# Designing a minibinder for a Knr4/Smi1-like protein

The target is a Knr4/Smi1-like domain-containing protein from Actinomycetes.

Target sequence: MFSMLAESIENLWLEVERLSRPVASLRVPGVGAEQVENAFGAPIPSDVVEWFGWCNGVSYRPGQVQDDAALIPGYEPLSVRDAAGVKASYGDGDPVLGDRWIPLLGTGGGDFYAAVYEPSSPSSRVASVMIGGESRMAYESVEQMVNAFRNFFRTGVFFIADDGTLDADDDLWISSETGSGPEIA

Starting binder sequence: MSLDELYYKLRKKLARILYKMFKDDLKNYPHPSPNFKDENDPYYKYKKLRLDANEIMRKILKKLEEKEKQ

Predicted complex (target, then binder):
Amino acid sequence: MFSMLAESIENLWLEVERLSRPVASLRVPGVGAEQVENAFGAPIPSDVVEWFGWCNGVSYRPGQVQDDAALIPGYEPLSVRDAAGVKASYGDGDPVLGDRWIPLLGTGGGDFYAAVYEPSSPSSRVASVMIGGESRMAYESVEQMVNAFRNFFRTGVFFIADDGTLDADDDLWISSETGSGPEIA
Amino acid sequence: MSLDELYYKLRKKLARILYKMFKDDLKNYPHPSPNFKDENDPYYKYKKLRLDANEIMRKILKKLEEKEKQ
């Protein structure tokens, strides 16, 4: 591992593998910076490039459900193409997202986490975006988000439910994001 | 806890409940149509329920906010 984010992603992935999550065999290999820049316009922060360099979405097999593709409960990692589609569909004008943002993980139902960045910044903050309401800045960096997800697996906030699906203690998940994000008066 | 924070928590809890109710309907469609208003999108019913419920919640919380200012 050459970077802090790459190491953090690997540590999160080990938890996914420990729980034998189907997404471990569905991850599409990542893409280079040029593909990300072509989709979203240069410059792109290095943490976003690293994210898509690790994973370009998931490849569903016949008979699988969205839960099989979930990296965390309900959210699958997005390909560059699908992230662009989500952004285009969501549109402009969100005061939390501004103009420079890229979806990273999505539910397929209109909820997603998006990297939000300034042109000169090497790192991004992460917003939680949910259909029909106001977005909220949830993490100060992509790396912080990844470390938080790893900790949710390690502490049992994310767990495998009796029906085999990936589930969460939603109160603890939500409280962690509202306590970890920027203060909003 | 602020009303903004309460609204966020309620929206996320609703999203989680509805996801669990509709998770089988979300299979085999790796990503929804970019057009959230596309009635032919297999996820349209899910999106519609989310939007309608969020509007009701917003109205309730707006009334609570007005009451706290009095």

All structures and changes in binding described here are computational predictions, not measurements.

## The binder's second helix, first helix and connecting loop

Trial 1. Is the Y43F binder predicted to bind more tightly than the baseline, the best design so far (here, the starting sequence)?

Result: No, predicted binding is essentially unchanged. Tyr43, in the binder's second helix, rests against target Gly108, and phenylalanine covers both Gly108 and Gly109, so the hydroxyl seems dispensable. The binder's loop residues Pro34 and Phe36 also lose their packing against target Gly85, Ser89 and Tyr90, at no evident cost.

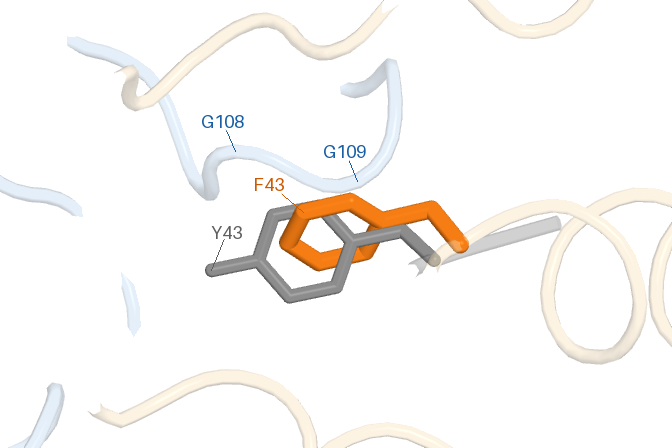
Y43F beside target Gly108 and Gly109, with the old side chain in gray, the new one in orange and target residues in blue. Throughout, dashed lines are the polar contacts of just the one model drawn; some don't hold up in repeat predictions, and the text doesn't count them.

Trial 2. How does D4M/K20H/H31L change binding to the target?

Result: It leaves predicted binding about as it is. In the first helix, Met4 removes a negative charge near target Glu134, while His20 gives up lysine's salt bridge to target Asp167. In the loop, Leu31 loses histidine's hydrogen bond and packing with target Glu76. Relief of repulsion may offset these losses, or each may simply matter little.

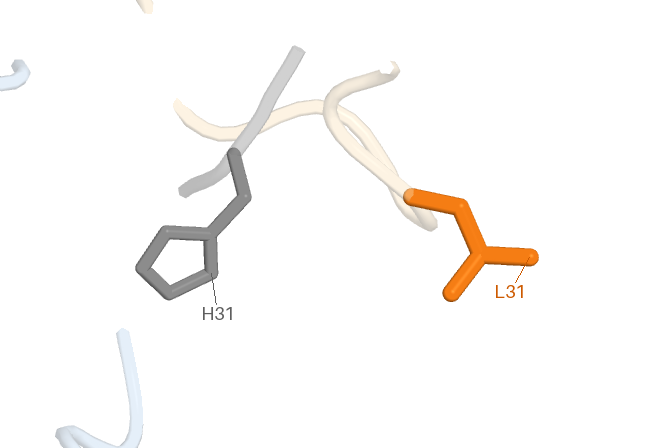
H31L, with the old binder superimposed on the new pose and no target residue near enough to draw.

Trial 3. What does R11F/P30R/N54S do to the binder's binding?

Result: It severely impairs predicted binding. In the baseline, Arg11 of the first helix lies against target Met130 and Gly133 and hydrogen-bonds to the Glu134 backbone. Loop residue Pro30 touches target Tyr60, and Asn54 of the second helix hydrogen-bonds to the backbone of target Ile131. The variant cannot be placed reliably on the target, so its contacts are unknown and no single substitution can be blamed.

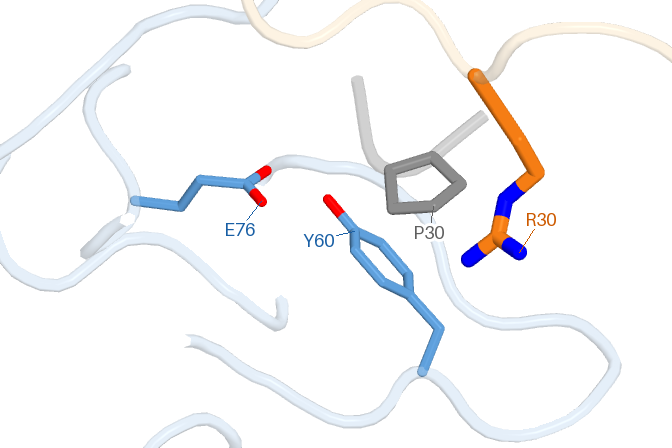
P30R near target Tyr60 and Glu76, with the variant superimposed on the earlier design's pose.

Trial 4. Does Y19F/K27I/L51I impair binding?

Result: No, predicted binding remains about the same. Binder Tyr19, in the first helix, hydrogen-bonds to target Gln66 and touches Gly74; phenylalanine instead leans on Gln66 and Thr107. Ile27 keeps lysine's contact with target Val65 and adds Gln66. In the second helix, position 51 shifts from target Ile131 to Gly132, and binder Arg58 loses its hydrogen bond to that glycine. New packing may compensate for the lost bonds.

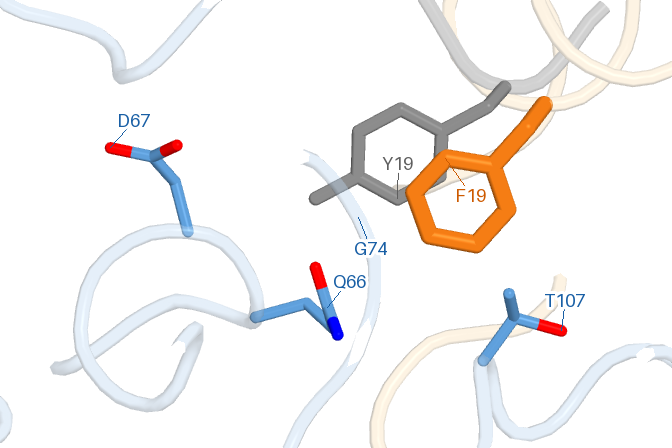
Y19F among target Gln66, Asp67, Gly74 and Thr107.

Trial 5. Is the K27M variant expected to hold the target more tightly than the baseline?

Result: No, the prediction hardly moves. At this end of the binder's first helix, methionine meets target Val65 just as lysine does. The contact probably needs only a nonpolar stretch of side chain, which both provide.

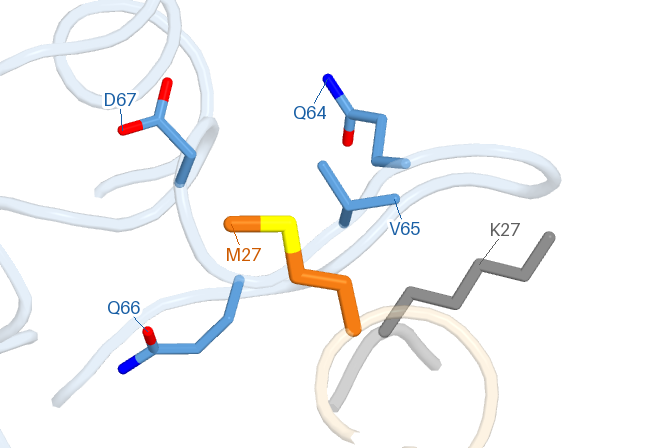
K27M alongside target Gln64, Val65, Gln66 and Asp67.

## The target's acidic patch and the surfaces around it

Trial 6. How is binding altered by R16M/P32L/P34S?

Result: Predicted binding erodes. Arg16, midway along the binder's first helix, forms salt bridges with target Asp167 and Asp170 and lies against Trp173. Uncharged methionine keeps only a packing contact with Asp170. In the loop, replacing the prolines removes their contacts with target Gly108, Gly85 and Ser89. Lost charge pairing is a plausible cause, though a more flexible loop could contribute.

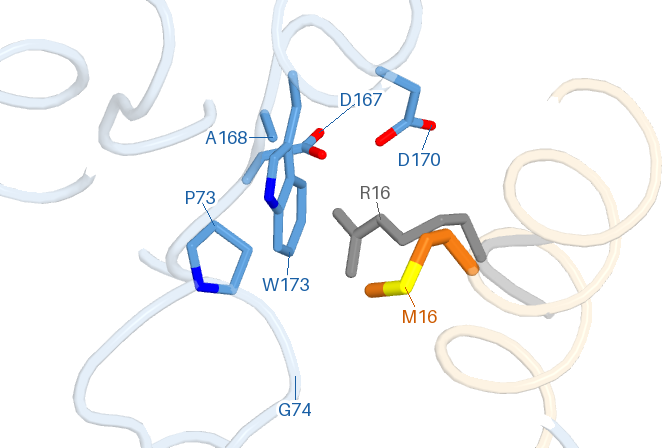
R16M near target Asp167, Asp170 and Trp173.

Trial 7. What effect does A15K/S33Q/N54F have on binding?

Result: It impairs predicted binding. Ala15 of the first helix only grazes target Asp111, whereas lysine forms a salt bridge with it, hydrogen-bonds to Tyr75 and touches Met130. Loop position 33 makes no lasting contact either way. Phe54 rests on target Gly132 but cannot reproduce asparagine's hydrogen bond to the Ile131 backbone. That loss, or the cost of burying lysine, may outweigh the added contacts.

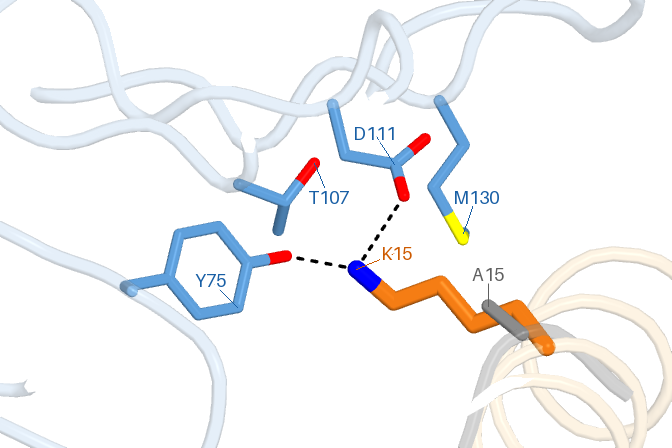
A15K among target Tyr75, Thr107, Asp111 and Met130.

Trial 8. Does R16Y/P32V/R58I harm binding?

Result: Yes, binding is predicted to weaken. Binder Tyr16 touches target Pro73 and hydrogen-bonds to Asp167, but arginine's salt bridges and Trp173 contact are gone. Val32 loses proline's contact with target Gly108, and Ile58, in the second helix, loses arginine's hydrogen bond to the Gly132 backbone. Binder Lys13 gains a salt bridge to target Asp170, which apparently does not make up the difference.

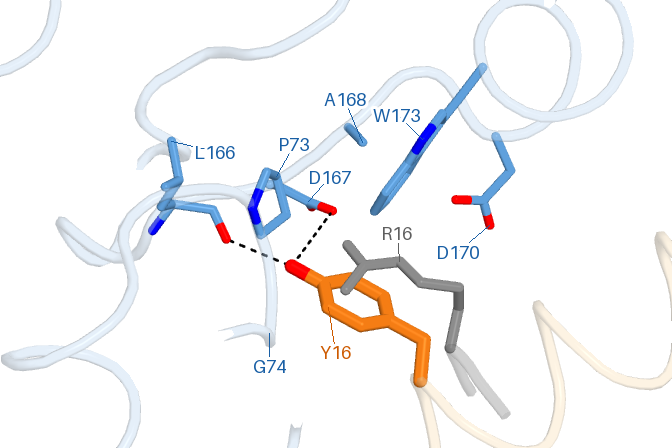
Y replacing R at binder position 16 (R16Y), near target Pro73, Asp167, Asp170 and Trp173.

Trial 9. Does the Y8N/R16V/P34T variant bind more tightly than the baseline?

Result: No; predicted binding is much weaker. Tyr8 of the first helix hydrogen-bonds to target Ser128 and Glu177 and nestles against Met130, Arg136, Ile174 and Thr178. The smaller asparagine touches only Arg136. Val16 loses the salt bridges to the target's aspartates, while Thr34 adds contacts with target Asp82 and Val86. Disturbing positions 8 and 16 together may explain the size of the drop, but their shares cannot be separated.

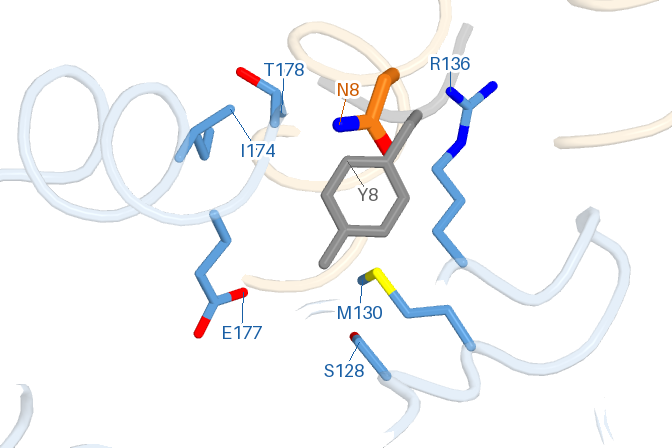
Y8N near target Ser128, Met130, Arg136, Ile174, Glu177 and Thr178.

Trial 10. In what way does Y7N/R16L/K27L change binding?

Result: It reduces predicted binding. Binder Tyr7, in the first helix, only skims target Gly132 and Gly133, and asparagine makes no stable contact. Leu27 keeps target Val65 and adds Gln66. Leu16 preserves the packing against target Asp170 and Trp173 but not the salt bridges. Every replacement of Arg16 so far accompanies a loss, suggesting that its charge matters, although none is tested alone.

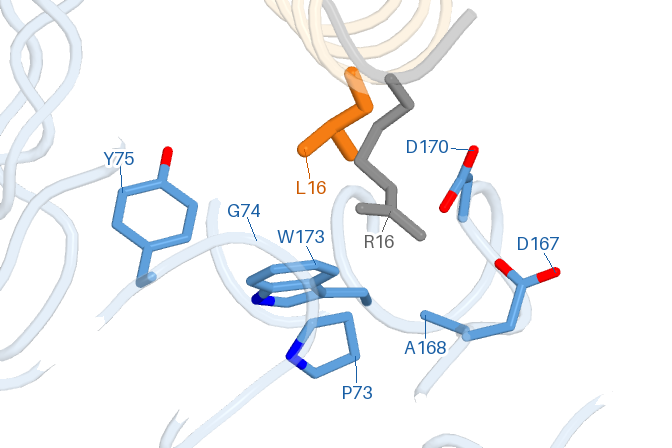
R16L facing target Asp167, Asp170 and Trp173.

## The target's glycine-rich loops and neighboring strand

Trial 11. What does H31W/K47M/R58K do to binding?

Result: It enhances predicted binding, and this variant becomes the baseline. Binder His31 contacts only target Glu76, whereas the broad tryptophan ring also reaches Leu78, Asp82, Val86 and Gly106 through Gly108. In the second helix, Met47 keeps lysine's contact with target Ile131 and adds Gly109. Lys58 loses arginine's hydrogen bond to the target's Gly132 backbone. Better nonpolar coverage could explain the gain, but it belongs to the three substitutions together.

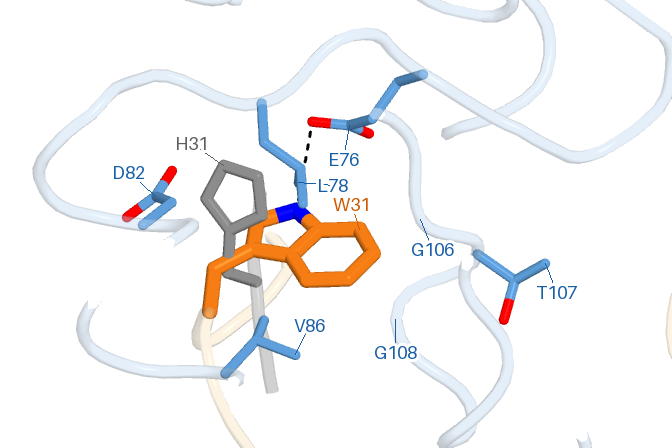
H31W among target Glu76, Leu78, Asp82, Val86 and Gly106 through Gly108.

Trial 12. Does Y8N alone impair binding of this new baseline?

Result: No; predicted binding is left roughly intact. Binder Tyr8's contacts with target Ser128, Met130 and Thr178 disappear, but asparagine hydrogen-bonds to Arg136, and binder Asp4 gains a salt bridge to the same arginine. These may compensate. The ring is dispensable in this background, which cautions against blaming Y8N alone for trial 9.

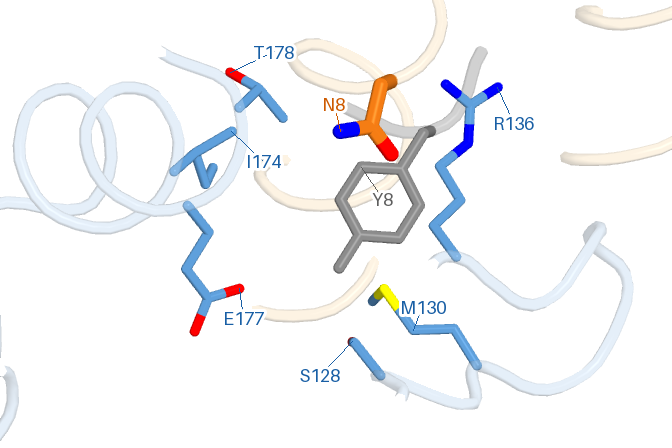
Y8N with target Ser128, Met130, Arg136 and Thr178 nearby.

Trial 13. Is Y19R/W31R/P32S predicted to tighten binding relative to the baseline?

Result: No, it is predicted to make little difference. Binder Arg19 keeps a hydrogen bond to target Gln66 but loses tyrosine's packing and its bond to the Asp67 backbone. Arg31 gives up tryptophan's broad footprint, Ser32 loses proline's contact with target Gly85, and both merely brush Gly108. The contacts do not explain this tolerance, which casts doubt on Trp31 as the source of the gain in trial 11.

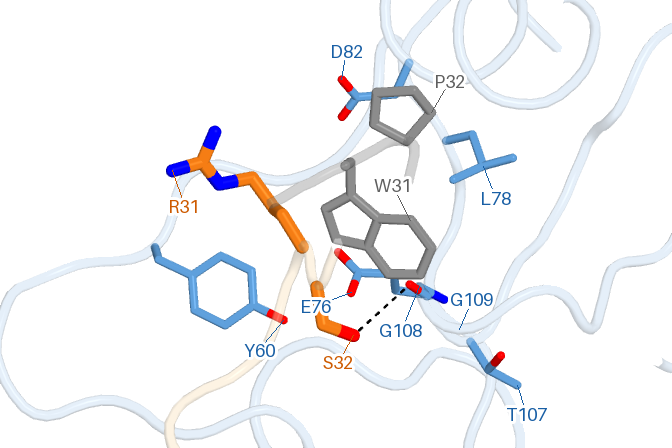
W31R and P32S near target Glu76, Leu78, Asp82 and Gly108.

## The binder's first helix over target Met130 and Arg136

Trial 14. How does Y7F/R11H/K12M affect binding?

Result: It weakens predicted binding. Without a hydroxyl, binder Phe7 loses the hydrogen bond Tyr7 now makes to the target's Gly132 backbone. His11 trades arginine's bonds to the target's Met130 and Glu134 backbones for one to Ile131. Met12 stays against target Met130 and Ile174 but loses lysine's Glu177 salt bridge, Tyr113 hydrogen bond and Trp173 contact. The combined loss of polar contacts is a possible cause.

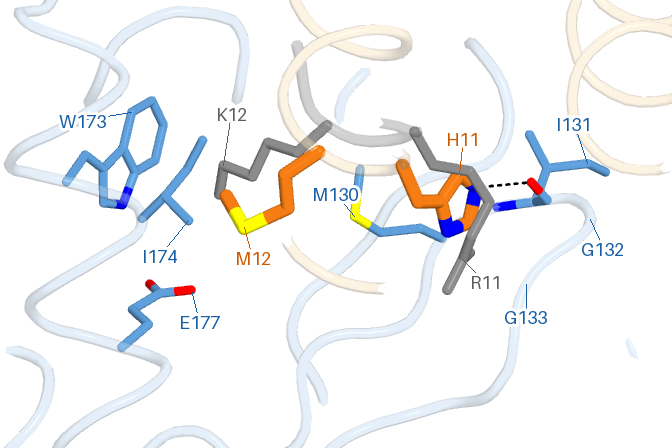
K12M and R11H near target Met130 through Gly133, Trp173, Ile174 and Glu177.

Trial 15. What does K12D do to the binder's hold on the target?

Result: It enhances predicted binding, and the variant becomes the baseline. Like methionine, aspartate keeps target Met130 and Ile174 while losing Tyr113, Trp173 and the Glu177 salt bridge. However, it also forms a salt bridge with target Arg136, and binder Tyr7 and Tyr8 shift onto target Glu134. The new pairing and rearrangement appear to outweigh having a like charge near Glu177. Losing lysine's contacts is therefore an unlikely sole explanation for trial 14.

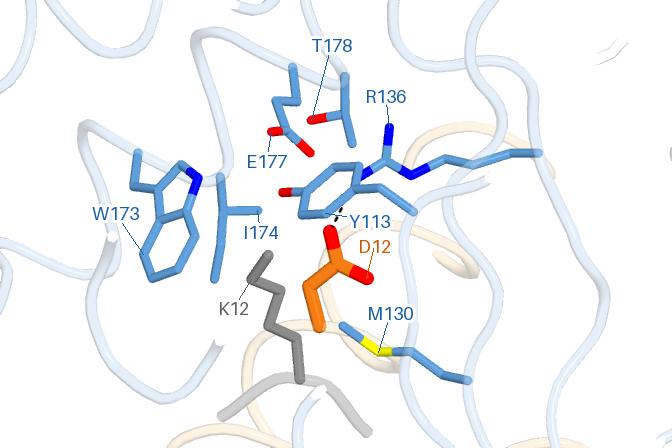
K12D among target Tyr113, Met130, Arg136, Ile174 and Glu177.

Trial 16. Does Y8F impair binding?

Result: No; predicted binding stays about level. Phenylalanine lies along target Glu134, Ser135 and Arg136 as tyrosine now does. The hydrogen bond to the Ser135 backbone is lost, as is binder Lys58's salt bridge to Glu134, so neither seems essential. Tyr8 stays in the baseline.

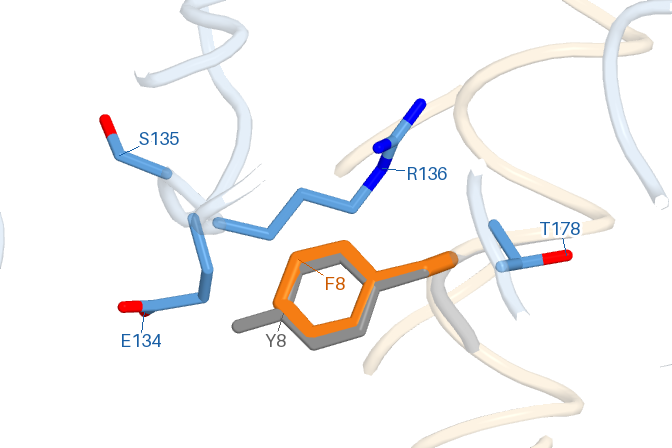
Y8F beside target Glu134, Ser135, Arg136 and Thr178.

## The whole interface

The best design carries K12D/H31W/K47M/R58K and is predicted to bind far better than the starting binder, with a confidently modelled interface.

Final binder sequence: MSLDELYYKLRDKLARILYKMFKDDLKNYPWPSPNFKDENDPYYKYMKLRLDANEIMKKILKKLEEKEKQ

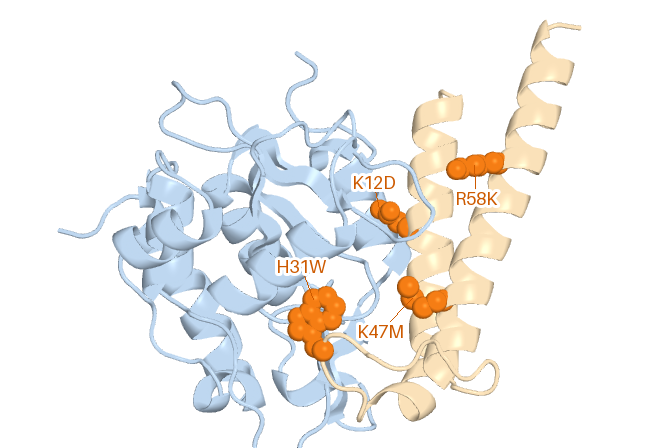
The final complex, with the target in pale blue, the binder in pale orange and the side chains that differ from the start as orange spheres.

The predictions favor a first helix whose charges match the target's. Binder position 12 does better with aspartate, paired with target Arg136, than with lysine; this is the only gain traced to a single substitution. Position 16 appears to want arginine, reaching target Asp167 and Asp170 and lying against Trp173. Binder Lys13, Lys20 and Lys23 add salt bridges to the target's aspartates, although Lys20 can be replaced in combination without a net loss.

Around target Met130 through Glu134, the predictions favor retaining binder Arg11, which bonds to exposed backbone, and the small polar Asn54, since variants changing either fare worse. Nonpolar Met47 and Leu51 cover target Ile131, while binder Arg50 pairs with target Asp111.

Binder positions 8, 19, 27 and 43 tolerate some variety. Trp31 arrives with an improvement, but touches only target Gly108 in the final model and can be replaced along with its neighbor. The predictions chiefly argue against uncharged side chains at position 16 and against stripping away hydrogen bonds around the target's Ile131 loop, though both warnings rest on combined substitutions.